# Substitutions in a minibinder against a DUF5675 protein

The target is a DUF5675 domain-containing protein from Bacteroidota.

Target sequence: MKAKLIRLVQEAKQTLDAFLFFDDDVNLIFECKALELPDRNNDNSISRVPEGKYTCKLRYSEKYGWHYILLNVKGRELILIHFGNYYTDTRGCIIVGNAFTDINGDGFRDVTSSKKTLKRILEIAPAEFELIIVNE

Starting minibinder: QKLSKAQKIKHAKKVAKDMLKKKGLGKAKNIKIKTRVNMAEMDFEADGEKFEIEFHLNEEGEWVAEVYDKDFDEVYDVIVDVN

The two are predicted to dock like this:
Amino acid sequence: MKAKLIRLVQEAKQTLDAFLFFDDDVNLIFECKALELPDRNNDNSISRVPEGKYTCKLRYSEKYGWHYILLNVKGRELILIHFGNYYTDTRGCIIVGNAFTDINGDGFRDVTSSKKTLKRILEIAPAEFELIIVNE
Amino acid sequence: QKLSKAQKIKHAKKVAKDMLKKKGLGKAKNIKIKTRVNMAEMDFEADGEKFEIEFHLNEEGEWVAEVYDKDFDEVYDVIVDVN
């Protein structure tokens, strides 16, 4: 399996992404949305991670249940693919959801149905897969 | 279809009550609620089981509630009549 995160737009406080999942035959089998922080030069706690290829590995925690971790992110620790709704729910992790909705009413779109979306990813993705992060 | 803070809390609690009744569980306890303009998140317990509601405005302008258990499985959902 191969996944692709396409960064569609960077706003003042967040990055909005398309998140695509492909089977071994390169058929698109699932698509969702993702939310990240803006680019702050890969600085800890405030930046999305650099573009490139990453290995994602299945991980468990009490806070998020089953989820994924990105391996070998230069200068970063604990960059996860997990549930959340808002840019304030991340320190550089990738938050998944089914749609962008302006939950705060102030023009900053958020993601909804994040737990449902993560559950769907866990059902289709293996314990380890390649993630490619690109800008549109 | 904007809702006040009080309306969001009221609807989230009603969703919890309806779900608990449907499942034959007791009343919600240890309730914690966070609200935003177009969302409420409600954590609660019933009969030793933990649940979480995401109550949000969807892209179609409908208010929906999704209830998750301790394993993050969706155990109840509804389009809420907020009128």
């Amino acid at each position: 399996m191969k996944a692709k995160l396409i960064r569609l737009v960077q706003e003042a406080k967040q990055t909005l992404d398309a998140f695509l999942f492909f089977d071994d035959d390169v058929n698109l089998i699932f698509e969702c949305k993702a939310l990240e922080l803006p680019d702050r030069n890969n600085d800890n706690s405030i930046s999305r991670v650099p573009e490139g290829k990453y290995t994602c590995k299945l991980r468990y925690s009490e806070k998020y249940g089953w989820h994924y971790i990105l391996l070998n992110v230069k200068g970063r620790e604990l960059i996860l693919i997990h549930f959340g709704n808002y840019y304030t729910d991340t320190r550089g992790c990738i938050i998944v959801g089914n749609a962008f909705t302006d939950i705060n009413g102030d023009g900053f779109r958020d993601v909804t149905s994040s737990k449902k979306t993560l559950k769907r990813i866990l059902e289709i993705a293996p314990a380890e897969f390649e993630l490619i992060i690109v800008n549109e | 279809q904007k809702l006040s803070k009080a309306q969001k809390i009221k609807h989230a609690k009603k969703v919890a009550k309806d779900m608990l009744k449907k499942k034959g569980l007791g009343k919600a306890k240890n309730i914690k609620i966070k609200t935003r303009v177009n969302m409420a998140e409600m954590d609660f317990e019933a009969d030793g089981e933990k649940f979480e509601i995401e109550f949000h405005l969807n892209e179609e302008g409908e208010w929906v509630a999704e209830v998750y258990d301790k394993d993050f499985d969706e155990v109840y959902d509804v389009i809420v009549d907020v009128n």

Every structure and binding outcome here was computed, and none was measured.

1. The first mutant put E74->L into the starting design, which served as the template (the best design so far). Binder E74 sat in a loop and formed a salt bridge with target K116. The variant was predicted to bind about as well. Leucine found no lasting partner, but the binder shifted and its E52 switched salt bridges from target K115 to K116, which may have offset the loss.

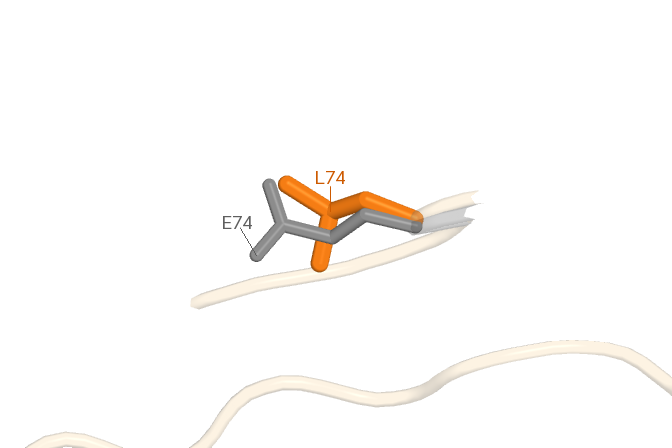
E74->L, with the old side chain gray and the new one orange; target residues are blue in close-ups, but none is near enough to appear here. The close-ups each come from a single predicted structure, whose polar contacts are dashed; some don't hold up in repeat predictions, and the text doesn't count them.

2. E59->W replaced a loop glutamate that rested against target A99. The variant showed essentially unchanged predicted binding. Tryptophan reached target V9, L16, F100 and R109, while the pose shifted and binder E54 lost its hydrogen bond to the backbone of target S113. The new hydrophobic contacts may only have balanced such losses.

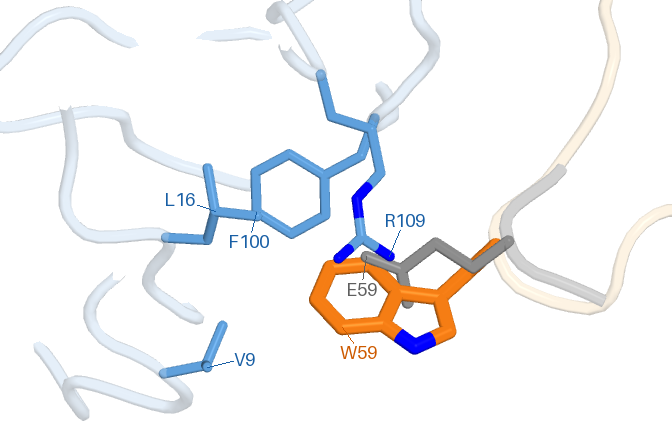
E59->W with target V9, L16, F100 and R109.

3. E52->K reversed a charge on the binder's third strand, where glutamate had paired with target K115. In the prediction, the variant performed on par with the template. The new lysine still lay against K115, presumably through its hydrocarbon stem, suggesting that this salt bridge contributed little.

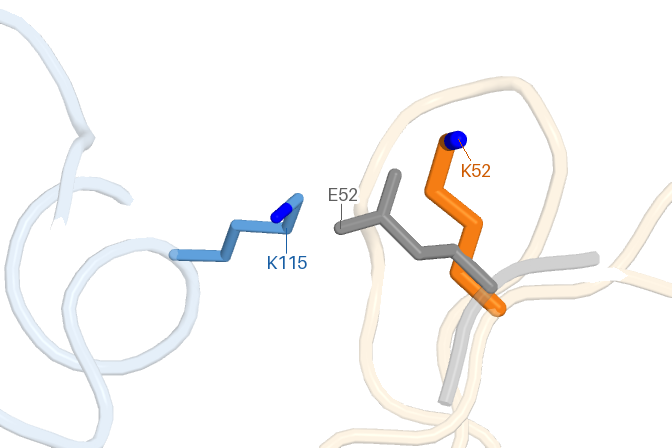
E52->K with target K115.

4. Y68->A removed a fourth-strand aromatic ring that lay against target K115 and K116. The variant was predicted to bind worse. It could not be placed reliably on the target, so its contacts are unknown. A ring offers a broad surface to long lysine side chains, and alanine was probably too small to do the same.

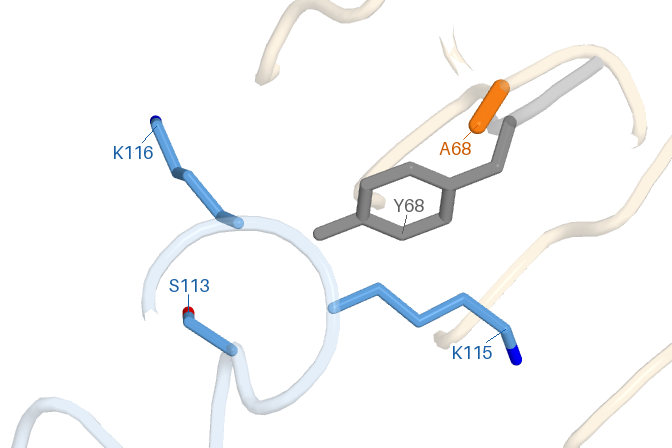
Y68->A with target S113, K115 and K116.

5. D73->N neutralized a loop aspartate that formed a salt bridge with target K119. The variant showed better predicted binding and became the template. Asparagine held K119 through a hydrogen bond, the backbone of binder D71 also bonded to that lysine, and binder F72 reached target K63. The neutral amide may have let the loop settle more snugly.

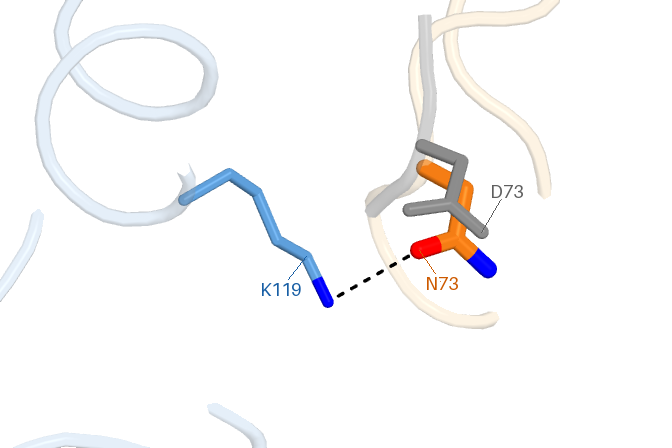
D73->N with target K119.

6. E74->L was tried again, now beside N73, removing the same salt bridge to target K116. The variant was predicted to perform worse than the template. Leucine again had no stable contact, and binder E52 again moved to K116, but this time the shift also separated binder H56 from target T112. That loss may explain why the substitution's cost depended on its background.

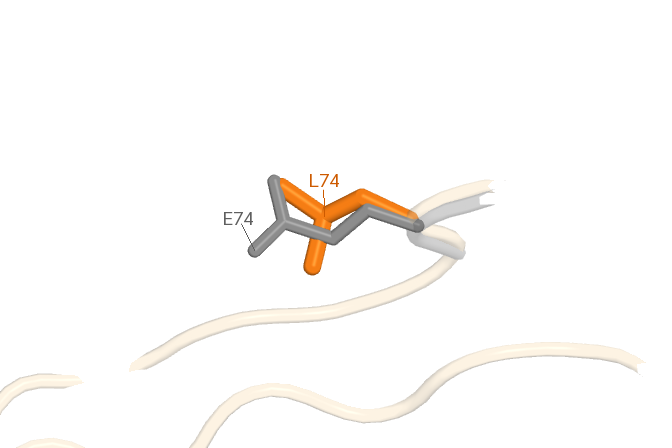
E74->L, with no target residue near enough to be drawn.

7. K23->E + H56->F changed a first-helix lysine with no regular target contact and a third-strand histidine that touched target T112. The variant was predicted to bind far better and became the template, carrying N73 with it. E23 had no regular contact either, and F56 stayed against T112. Binder E54 traded its hydrogen bond to target S113 for a salt bridge with K115. Binder R36 gained packing against target Y86, while binder V37 lost a backbone hydrogen bond to target I103. The less polar ring may have suited the threonine's methyl group, and E23 may have improved the overall charge match with a lysine-rich site, but neither substitution was tested alone.

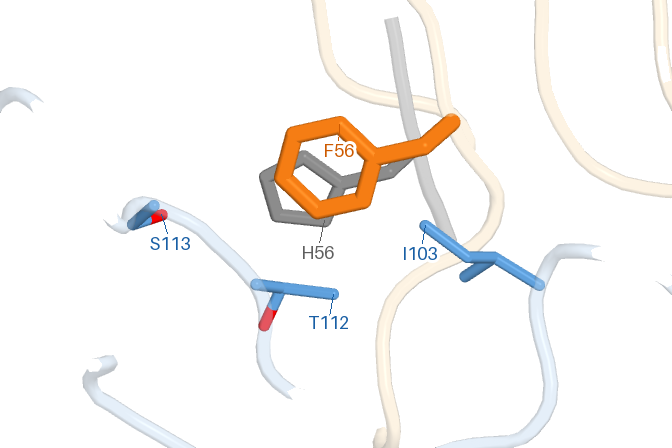
H56->F with target I103, T112 and S113.

8. K5->E reversed the charge of another first-helix lysine that had no persistent target contact. The variant showed about the same predicted binding, and the template was kept. Glutamate found no partner either, so extra negative charge away from the interface did not appear sufficient to help.

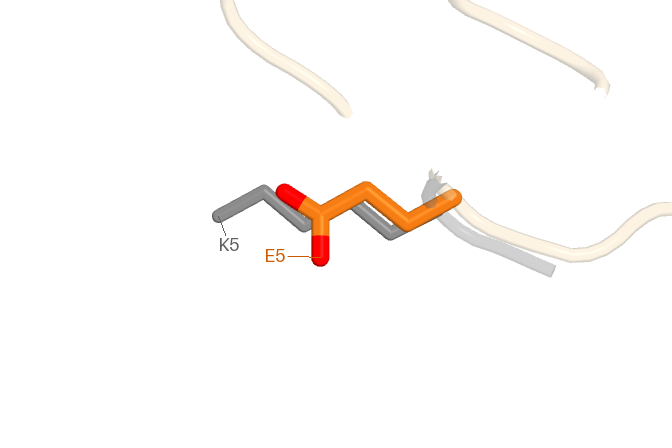
K5->E, with no target residue close enough to show.

9. E66->N altered a fourth-strand glutamate that lay against target S113, hydrogen-bonded to it and formed a salt bridge with K116. In the prediction, the variant performed far worse than the template. Asparagine only grazed target N98, and the shifted binder lost contacts including the bridge from its E52 to target K115. The shorter, uncharged side chain probably could not hold S113 and K116 together.

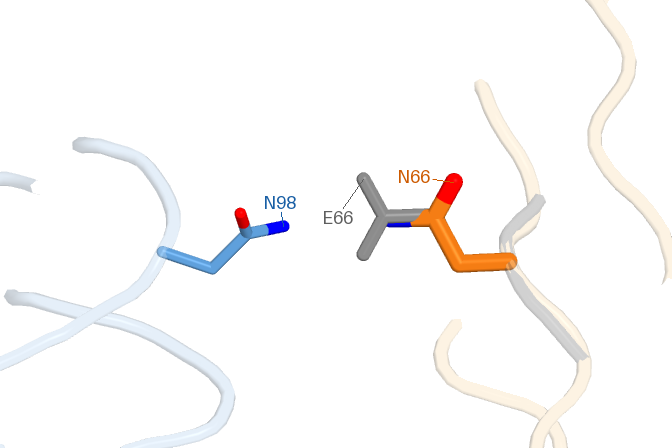
E66->N with target N98.

10. E54->M + Y68->K replaced a third-strand glutamate paired with target K115 and the tyrosine that lay against K115 and K116 and hydrogen-bonded to the K116 backbone. The variant was predicted to bind far worse, and no dependable pose emerged. Removing an acid and a ring while adding positive charge beside the target's lysines was plausibly unfavorable, though the effects cannot be separated.

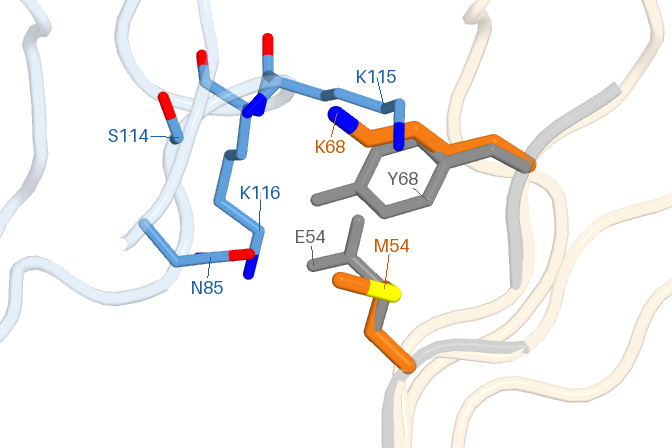
E54->M + Y68->K with target N85, S114, K115 and K116.

11. E52->L + E66->K changed two strand glutamates, the first paired with target K115 and the second with target S113 and K116. The variant showed far poorer predicted binding. The binder adopted a different pose, in which L52 merely brushed S113 and K116, and K66 had no consistent partner. Since position 52 had tolerated lysine earlier, repulsion between binder K66 and target K116 is the likelier cause, although it was not isolated.

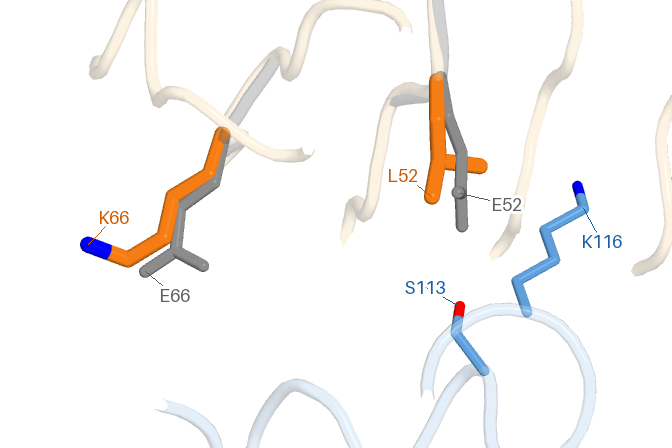
E52->L + E66->K with target S113 and K116.

12. N58->D + E59->S changed the end of the third strand, where N58 skimmed target T101, and the adjoining loop, where E59 met target A99. The variant was predicted to perform on par with the template and was not carried forward. D58 still skimmed T101, and S59 made only faint contact with target A99, F100 and T101. This edge seemed to tolerate small polar residues, perhaps helped by the negative charge moving next door.

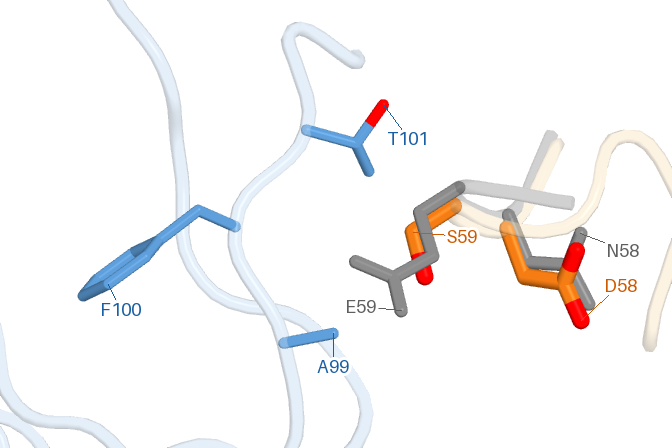
N58->D + E59->S with target A99, F100 and T101.

13. E66->Q + Y68->W changed the fourth-strand pair that together engaged target S113, K115 and K116. The variant was predicted to bind far worse. In a shifted pose, Q66 hydrogen-bonded to target N98, and W68 lay against N98 and K116 but no longer K115. Glutamine has glutamate's length without its charge, so the resemblance to E66->N suggests that the charge mattered, though the bulkier ring may have contributed.

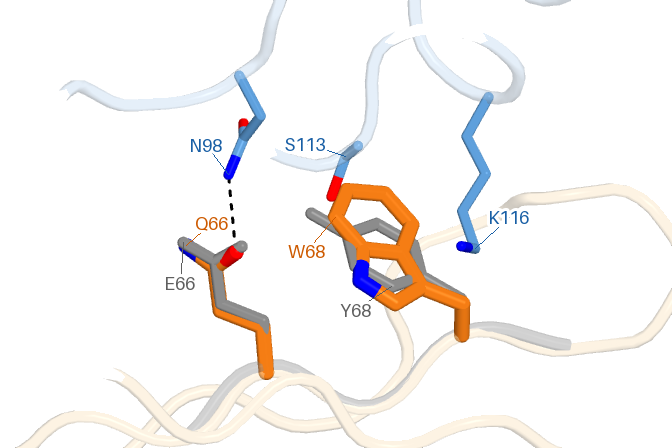
E66->Q + Y68->W with target N98, S113 and K116.

14. F56->M + E59->A replaced the ring against target T112 and the loop glutamate against target A99. The variant showed much poorer predicted binding, with no pose certain enough to read contacts from. Flexible methionine may have been a poor stand-in for a flat, rigid ring, but the alanine could share the responsibility.

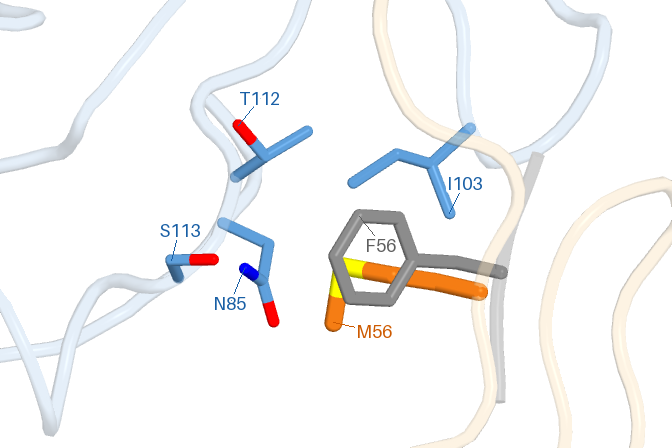
F56->M with target N85, I103, T112 and S113.

15. E54->K + E74->Y replaced the glutamates that formed salt bridges with target K115 and K116, respectively. In the prediction, the variant performed far worse than the template. K54 hydrogen-bonded to target N85, and Y74 scarcely reached target K119. Binder R36 also let go of target Y86, and binder N73 lost its hydrogen bond to K119. Losing both acids while adding a positive charge probably spoiled the match with the target's lysines.

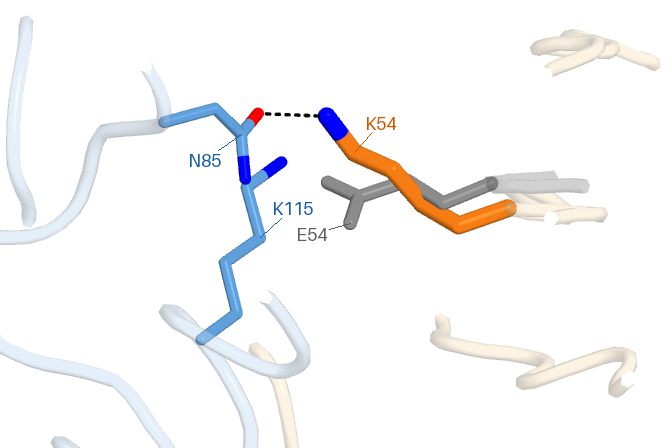
E54->K with target N85 and K115.

16. F72->M replaced a loop phenylalanine nestled among target Y64, G65, F83 and K115. The variant was predicted to bind about as well, leaving the template unchanged. Methionine kept F83 and K115 and exchanged the others for target L118 and K119. Binder R36 lost its hydrogen bond to target Y86, and binder E54 its bridge to K115. This patch apparently accepted a flexible hydrophobic side chain as well as an aromatic one.

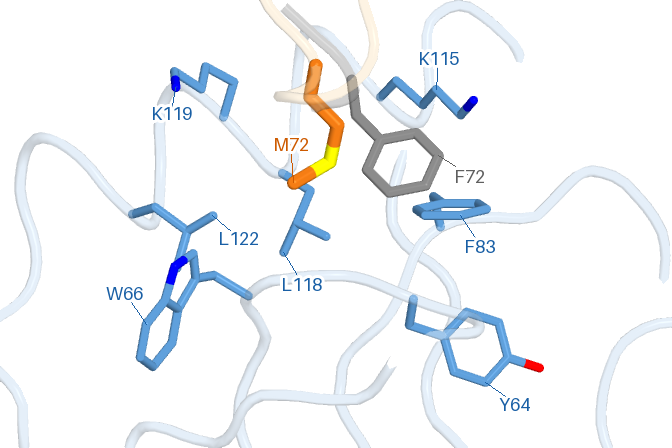
F72->M with target Y64, W66, F83, K115, L118, K119 and L122.

17. E59->L put a branched hydrophobic residue at the loop position that touched target A99. The variant showed poorer predicted binding. Leucine made only glancing contact with target A99, F100 and T101. It may have given up the charge without gaining tryptophan's reach, but serine had made similarly light contacts, so contacts alone do not explain the drop.

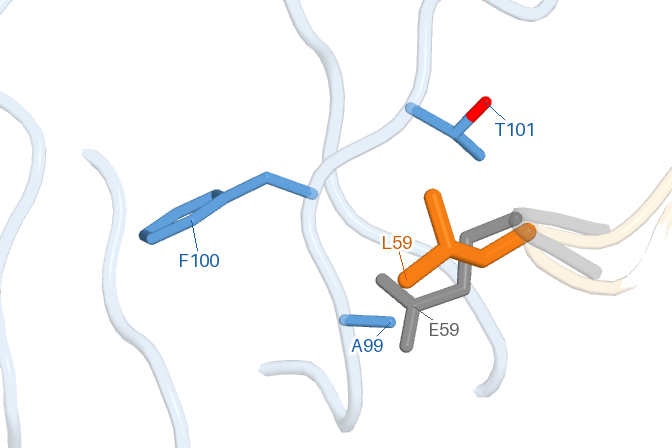
E59->L with target A99, F100 and T101.

18. V37->K changed a loop valine that sat against target N104 and G105. The variant was predicted to perform on par with the template and was not kept. Lysine retained only the G105 contact. The side chain may have mattered little because neighboring binder N38 held this target loop largely through hydrogen bonds to its backbone.

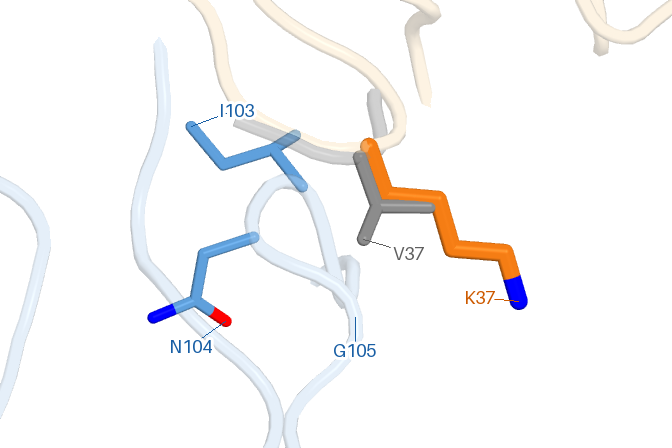
V37->K with target I103, N104 and G105.

The best design overall was mutant 7, which carried K23->E + H56->F + D73->N. It was predicted to bind far better than the starting design, with a confidently modelled interface.

Its sequence: QKLSKAQKIKHAKKVAKDMLKKEGLGKAKNIKIKTRVNMAEMDFEADGEKFEIEFFLNEEGEWVAEVYDKDFNEVYDVIVDVN

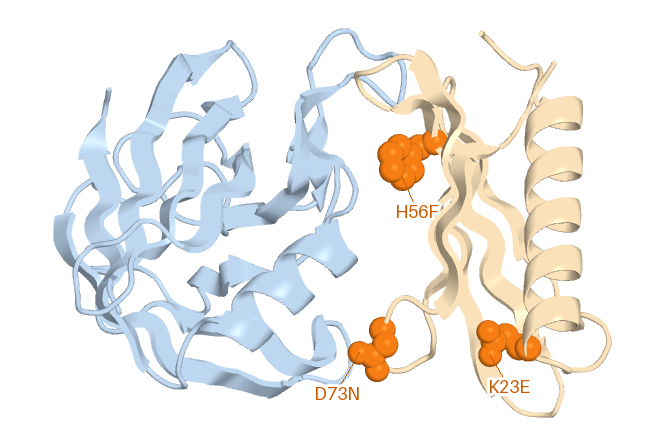
The whole final complex, with the target pale blue, the binder pale orange and the side chains that differ from the start shown as orange spheres.

The predictions favor a binder that meets target K115 and K116 with acidic side chains and an aromatic ring. Binder E66 and Y68 appear central: every mutant that changed E66 fared far worse, even with a similar amide, and trimming Y68 to alanine was costly by itself. Binder E52 and E54 pair with K115, and E74 and D77 with K116. These acids are not equal, since E52 tolerated reversal in the starting design, E74 mattered once N73 was present, E54 was changed only in combination, and D77 went untested.

Around that center, the predictions favor neutral asparagine at binder position 73, facing target K119, and a sizeable hydrophobic residue at 72, either phenylalanine or methionine, against target F83. Phenylalanine at 56, against target T112, is the best-supported choice, though its gain came together with E23. Binder residues 36 to 39 supply further contacts with target Y86 and the loop from D102 to G105, with some latitude at 37. The changes to avoid are neutralizing E66, stripping the ring from 68, placing leucine at 59 or 74 and, judging from paired substitutions, putting lysine at 54, 66 or 68, opposite the target's own lysines.